# Side-chain changes in a minibinder against 8-oxo-dGTP diphosphatase

The target is an 8-oxo-dGTP diphosphatase from Alphaproteobacteria, a type of enzyme that removes oxidized guanine nucleotides before they enter DNA.

Target sequence: MKKKNIYVSIVALIDWQGKVLISLRPKNKKLSNFWEFPGGKVKNAETPDNAIIREVKEELLIDINQKSLKPLSFLTHEYDDTVVTLFFYICRSWKGTPKSNEKQKIMWVEIEKLKQYKFIPGSNNFVIELCNLKKS

The site spans loops, strands and helices, and mixes tryptophans with positively charged side chains. The binder is a 78-residue miniprotein that meets it mainly through its second and third helices.

Starting binder sequence: NLVSFKEIEKEMKKYLKKLKKVLKKSHETGKFDDAAEGKLLKEAGQYLHDQGLSQKEIHPIMEYVLDEAYEFQASLPN

The predicted pose of the binder on its target:
Amino acid sequence: MKKKNIYVSIVALIDWQGKVLISLRPKNKKLSNFWEFPGGKVKNAETPDNAIIREVKEELLIDINQKSLKPLSFLTHEYDDTVVTLFFYICRSWKGTPKSNEKQKIMWVEIEKLKQYKFIPGSNNFVIELCNLKKS
Amino acid sequence: NLVSFKEIEKEMKKYLKKLKKVLKKSHETGKFDDAAEGKLLKEAGQYLHDQGLSQKEIHPIMEYVLDEAYEFQASLPN
């Protein structure tokens, strides 16, 4: 039996002070009160980086130039009926000021303090990857 | 403590040059150096803050510097 493949792209927006933007999921969604990074599902015939550009515009009202997106890592998880691949990006340049456009709470947090927040599954791996960047 | 726009432009060009050097090395080695980029950006942003610029004024300047540096990196031969 063939499992469905799902691709998700997420991004750490890092400001000049080294803080990362995180979002609190709205109460009307599953896993409310969990934090996540901006992003979402990659559509058919869409690249992972273009999915970030589209999702960030929808969620935060900012514009990202594709050249500003740096792929960091990816992981794949296999579940009973799905295979989920997450693409992790970082981005230090965008146009505009991030504003909540989907009723989510947004907050800027220092990378080394990200472990103090409860994240949705999959995003915990991204927190680890971001912390490992600081050590390089 | 107003520094002329010309002096700020001169100093930011120095930061852009340093950033281009980091990005050229990354292109040549194939290794992304976020720590080096972040350090330069923090120093440049701190310089602008020390000149009295607000966050709303700093952000577009930093965005411009980064976009110029990324365009430079994209122009490098493989």

All structures here are computed, and every effect on binding rests on calculation rather than experiment. Each variant is compared with the working design, the best up to that point.

## 1. Gly45→Met + Tyr70→Phe

With Gly45→Met + Tyr70→Phe, predicted affinity falls sharply. In the starting binder, Gly45 on helix 2 grazes target Trp16, while Tyr70 on helix 3 rests against target Ser68 and Lys70. The variant cannot be placed reliably, and the effects of added bulk and a lost hydroxyl cannot be separated.

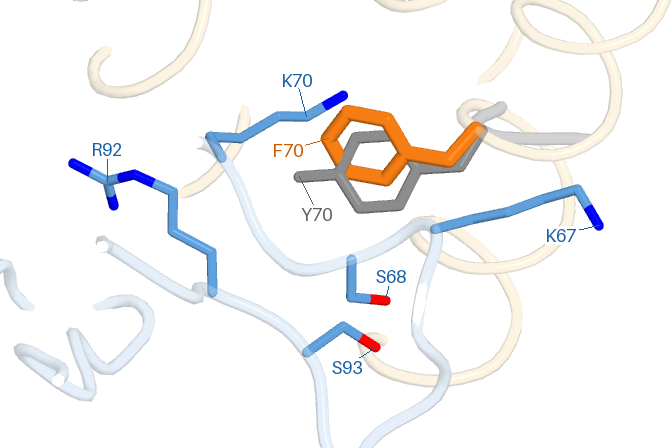
Tyr70→Phe overlaid on the earlier pose, with the old side chain gray, the new one orange, and target residues including Ser68 and Lys70 blue. The close-ups each come from a single predicted structure, whose polar contacts are dashed; the text follows the consensus of the predictions, so the two can differ.

## 2. Asp34→Lys

Asp34→Lys appears highly detrimental to modelled binding. Asp34, on helix 2, forms a salt bridge with target Arg92 and touches target Ile90 and Leu133. No dependable complex emerges with lysine, plausibly because charge reversal turns attraction to Arg92 into repulsion.

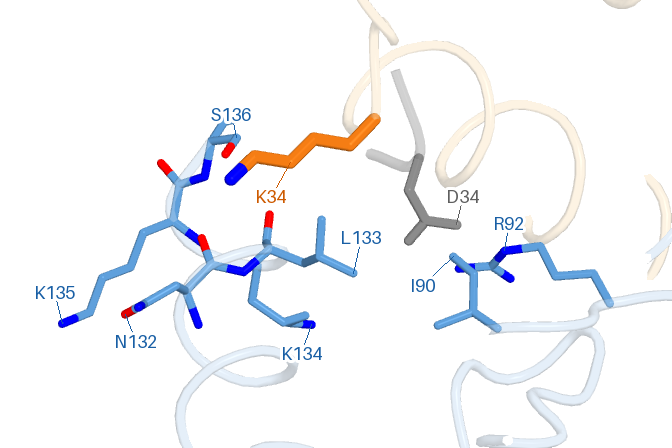
Asp34→Lys overlaid on the earlier pose, near target Ile90, Arg92 and Leu133.

## 3. Glu63→Ser

Swapped into the working design, Glu63→Ser boosts predicted binding and is carried forward. The glutamate, on helix 3, lies against target Trp94 and Lys95 and pairs with the lysine's charge. Serine instead hydrogen-bonds to target Ser93 and the Trp94 backbone, suggesting that a short polar group fits this loop better. Binder His59 trades a hydrogen bond to the target's Gly96 backbone for another to Trp94, and binder Asp67 gains one to target Ser68.

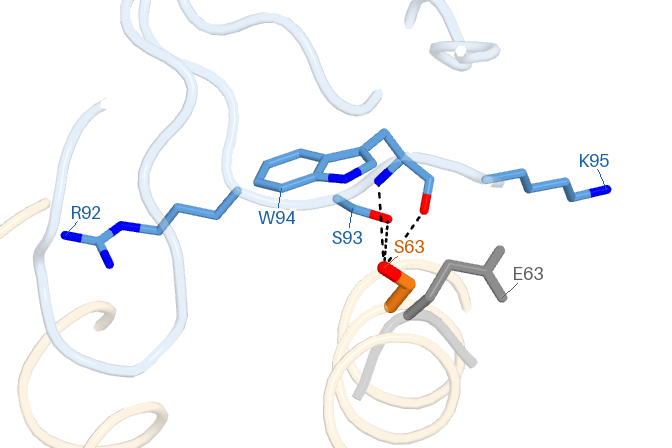
Glu63→Ser beside target Ser93, Trp94 and Lys95.

## 4. Phe32→Lys

Introduced into this binder, Phe32→Lys is roughly neutral for predicted binding and is not kept. Phe32, in a loop, leans on target Lys70 and Ile90. Lysine exchanges these contacts for a hydrogen bond to the backbone of target Pro71, which may offset the lost packing.

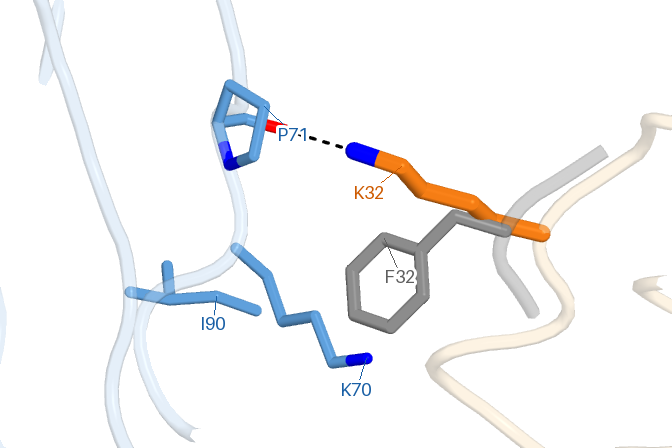
Phe32→Lys beside target Lys70, Pro71 and Ile90.

## 5. Leu41→Val

The Leu41→Val variant is predicted to bind more strongly than the working design, and replaces it. Leucine at this helix 2 position contacts target Arg92. Valine contacts target Trp16 instead, while binder Glu37 settles against Arg92. The shorter hydrophobic side chain may let the helix sit more comfortably against both.

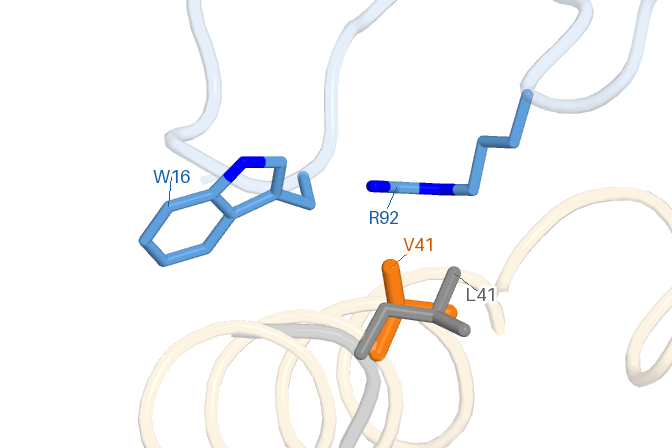
Leu41→Val with target Trp16 and Arg92.

## 6. Phe32→Tyr + Val41→Phe

With Phe32→Tyr + Val41→Phe, the binder is expected to hold the target far more loosely. Tyr32 retains contact with target Lys70 but not Ile90, and Phe41 spreads across target Asp15, Trp16 and Arg92. Binder Asp34 loses its salt bridge to Arg92. The larger ring at 41 may crowd that arginine, although neither change is tested alone.

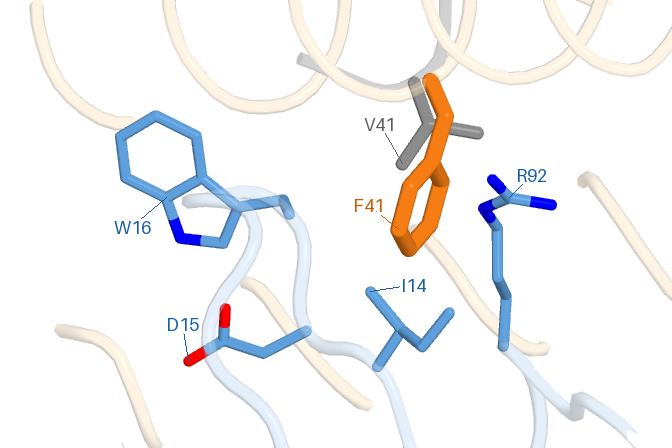
Val41→Phe with target Asp15, Trp16 and Arg92.

## 7. Gly45→Asn

After Gly45→Asn, computed affinity is much worse. Glycine only just reaches target Trp16, and the asparagine variant has no reliable placement. The likely reading is that the tryptophan leaves little room for a side chain here, which would also fit the methionine in design 1.

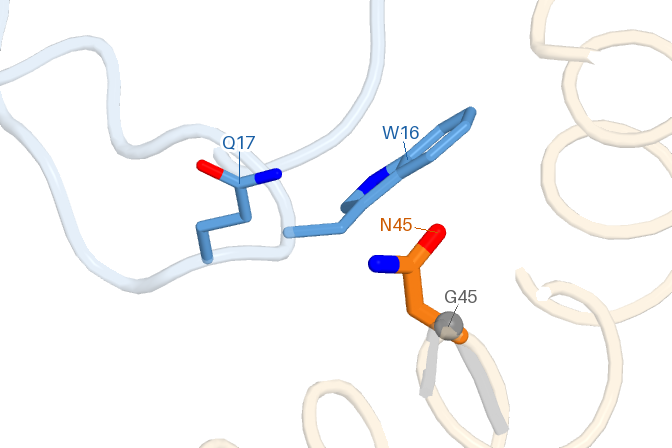
Gly45→Asn near target Trp16 and Gln17.

## 8. Asp34→Arg

Asp34→Arg appears detrimental to predicted binding. Arginine still touches target Leu133 and hydrogen-bonds to the target's Pro71 backbone, but the salt bridge to target Arg92 is gone, and binder Phe32 leaves target Lys70 and Ile90. As with lysine, a positive charge seems a poor substitute for the acid.

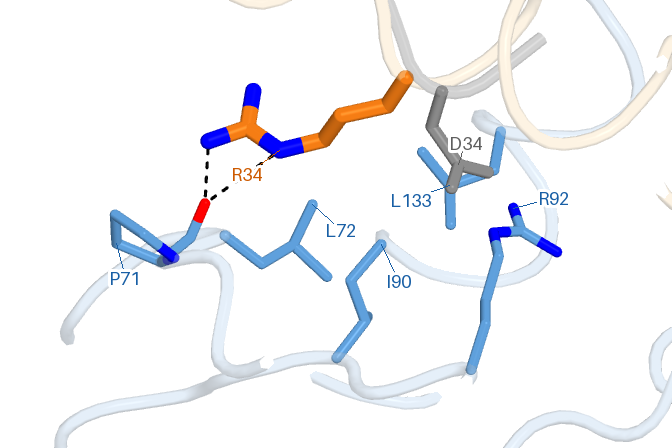
Asp34→Arg among target Pro71, Arg92 and Leu133.

## 9. Val41→Ile + Ile58→Lys

Placed in the working design, Val41→Ile + Ile58→Lys severely impairs modelled binding. Val41 and Ile58 both press on target Trp16, from helices 2 and 3 respectively, and the variant yields no trustworthy complex. A charge in this hydrophobic cluster may be costly, but the extra bulk at 41 could also contribute.

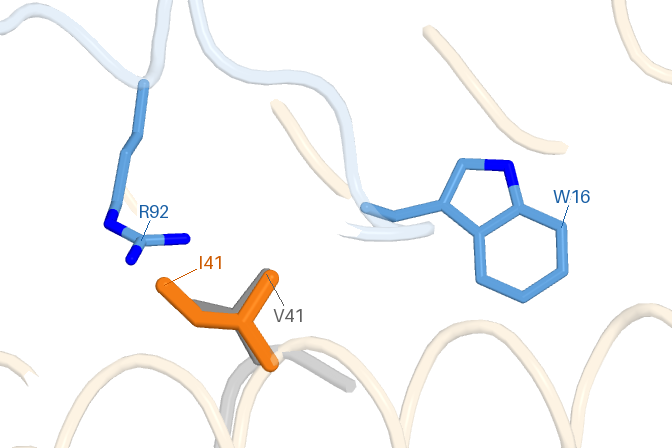
Val41→Ile near target Trp16 and Arg92.

## 10. Ile58→Glu + Tyr70→Leu

Introduced together, Ile58→Glu + Tyr70→Leu is a setback for predicted binding. Glu58 stays against target Trp16 and adds a hydrogen bond to it, but binder Gln55 loses its own bond and packing there. Leu70 touches target Lys67 and Ser68 without reaching Lys70 as tyrosine does. Either loss could explain the decline.

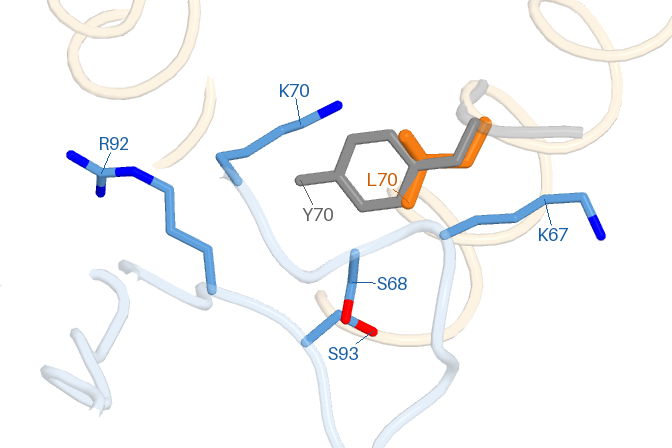
Tyr70→Leu beside target Lys67, Ser68 and Lys70.

## 11. Tyr70→Met

For the Tyr70→Met variant, computed binding is weaker than that of the working design. Tyrosine spans target Lys67, Ser68 and Lys70, whereas methionine meets only Ser68. Binder Glu71 and Ala74 also part from Lys67, breaking the glutamate's salt bridge. A broad, rigid ring probably seats this end of helix 3 better than a flexible chain.

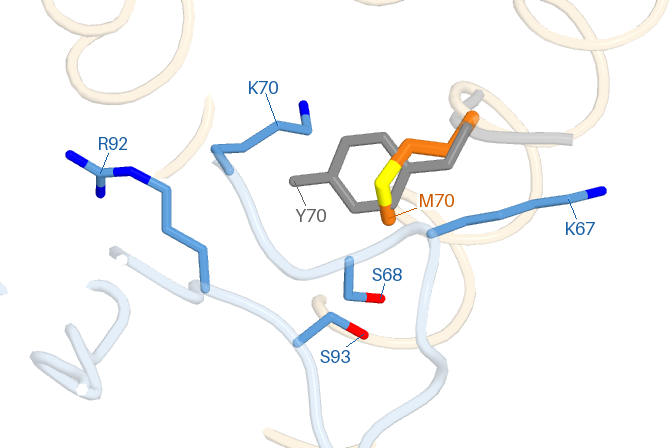
Tyr70→Met with target Lys67, Ser68 and Lys70.

## 12. Leu66→Asn

With Leu66→Asn, the binder is predicted to bind much more loosely. Leu66, on helix 3, covers target Arg92 and Ser93, which asparagine scarcely reaches. Binder Glu37 and Ser63 also lose their packing against this pair. Arginine has a hydrocarbon stem as well as a charged tip, which may explain why a nonpolar neighbour suits it.

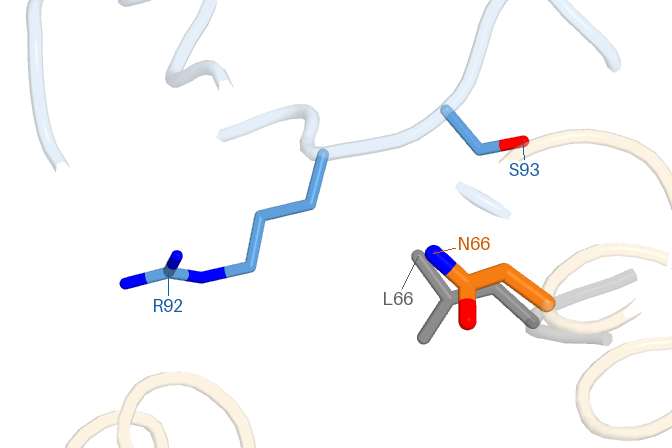
Leu66→Asn beside target Arg92 and Ser93.

## 13. Ser63→Lys

Following Ser63→Lys, modelled affinity drops steeply. The serine's hydrogen bonds to target Ser93 and Trp94 disappear, and lysine finds no lasting partner. The binder shifts, with its His49 leaving target Trp16 and its His59 losing a hydrogen bond to Trp94. Together with the earlier glutamate, this suggests that long side chains of either charge fit less well than serine.

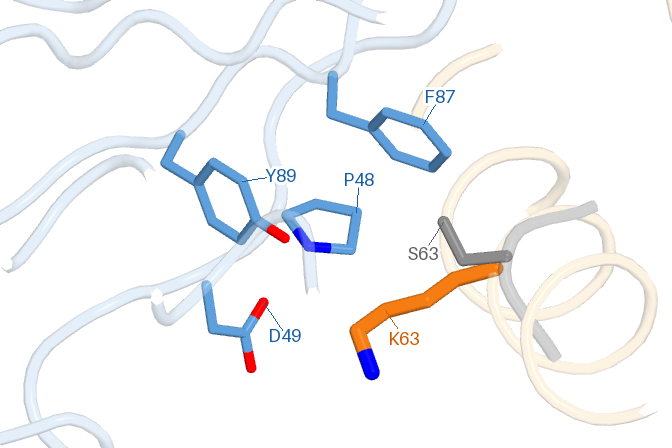
Ser63→Lys with the old binder overlaid on the new pose, near target Pro48, Asp49, Phe87 and Tyr89.

## 14. Gly38→Trp

Gly38→Trp appears harmful to computed binding. Gly38, on helix 2, only brushes target Arg92, while tryptophan lies across target Trp16, Gln17, Gly18 and Arg92. However, binder Asp34 comes away from target Ile90, and binder Glu37 from Arg92. The added surface apparently does not repay the disturbance.

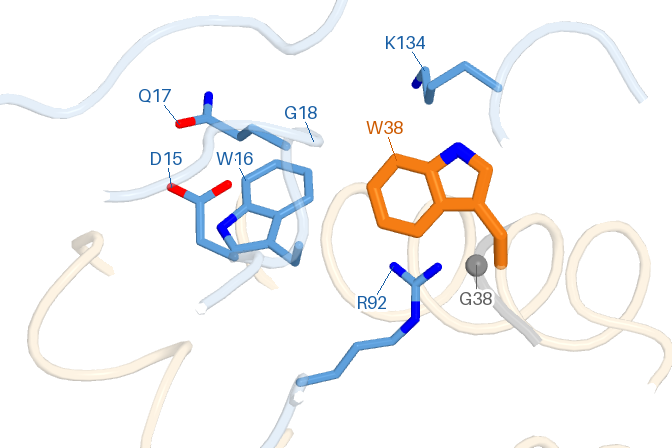
Gly38→Trp among target Trp16, Gln17, Gly18 and Arg92.

## 15. Gly38→Tyr

Substituted into the working design, Gly38→Tyr impairs predicted binding. Reaching well beyond glycine, tyrosine hydrogen-bonds to the target's Gln17 backbone and contacts its Gly18, Arg92 and Lys134. Both aromatic replacements cost binder Glu37 its contact with Arg92, so bulk here may hinder the helix's close approach.

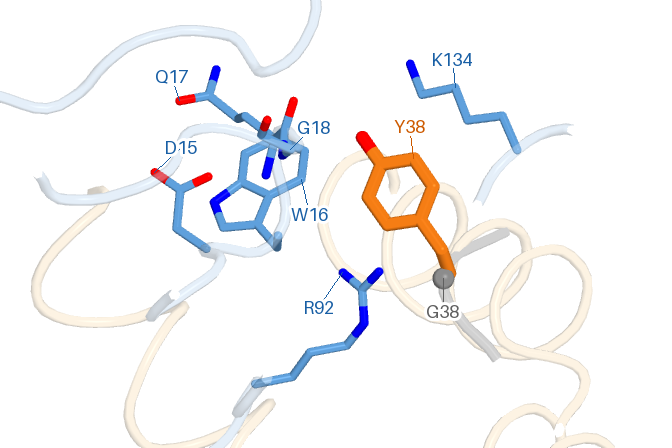
Gly38→Tyr among target Gln17, Gly18, Arg92 and Lys134.

## 16. Val41→Glu + Gln46→Val

In this binder, Val41→Glu + Gln46→Val is a step back for modelled binding. Glu41 keeps the contact with target Trp16 and forms a salt bridge with target Arg92, but binder Glu37 no longer rests on that arginine. Binder position 46 only skims Trp16 before and after. Partial burial of a charge, or valine's modest helix propensity at 46, could be responsible.

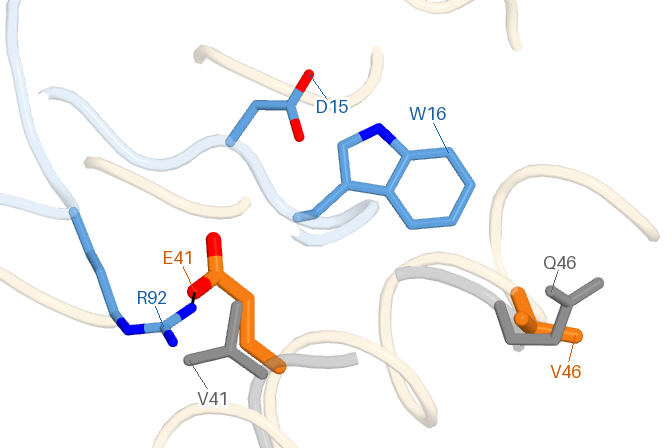
Val41→Glu + Gln46→Val near target Asp15, Trp16 and Arg92.

## 17. Phe32→Met + Tyr64→Thr

The Phe32→Met + Tyr64→Thr variant has stronger predicted binding than the working design, and both changes are kept. Methionine preserves the phenylalanine's contacts with target Lys70 and Ile90, and binder Glu37 gains a salt bridge to Lys70. Position 64, on helix 3, makes no persistent target contact in either form. The new bridge may help, but neither change can be credited alone.

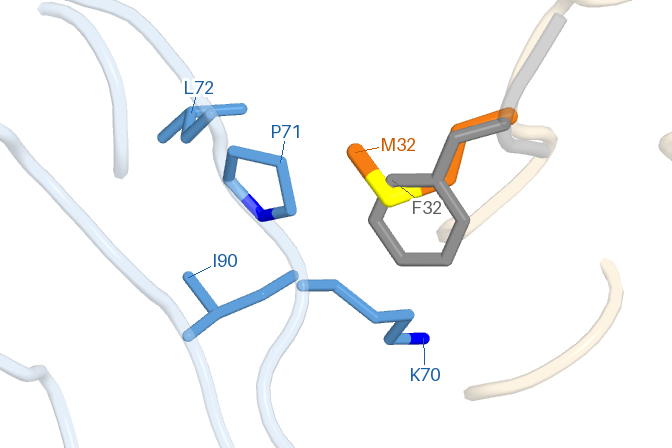
Phe32→Met beside target Lys70 and Ile90.

## What the predictions favor

Design 17 is the best overall, combining Phe32→Met + Leu41→Val + Glu63→Ser + Tyr64→Thr. Its interface is modelled with confidence, and its predicted binding is far better than that of the start.

Final binder sequence: NLVSFKEIEKEMKKYLKKLKKVLKKSHETGKMDDAAEGKLVKEAGQYLHDQGLSQKEIHPIMSTVLDEAYEFQASLPN

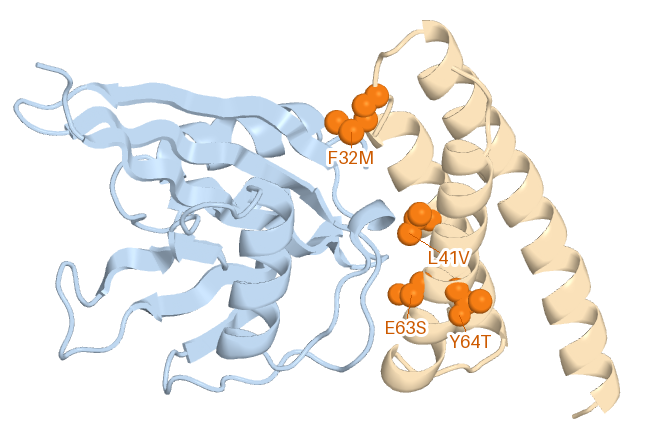
The final complex, with the target pale blue, the binder pale orange, and side chains that differ from the start as orange spheres.

Around target Trp16, the predictions favor compact hydrophobic packing from binder Val41 and Ile58, a hydrogen bond from Gln55, and glycine at 45. Around target Arg92, they favor an acid at binder position 34, nonpolar leucine at 66 and glycine at 38, with Glu37 free to lie against the arginine.

The target's Ser93 and Trp94 are best served by a small hydrogen-bonding residue at binder position 63, supported by His59 and Asp67. Tyrosine at binder position 70 suits target Lys67 and Ser68, while methionine at 32 fits against target Lys70 and Ile90.

The predictions disfavor positive charge at binder position 34, aromatic bulk at 38, added side chains at 45, long charged residues at 63, a short polar residue at 66, and loss of the ring at 70. Charge at 58 and larger or charged residues at 41 also look unfavorable, though that evidence comes largely from paired changes. Across the series, a new contact often fails to help when it displaces those of its neighbours.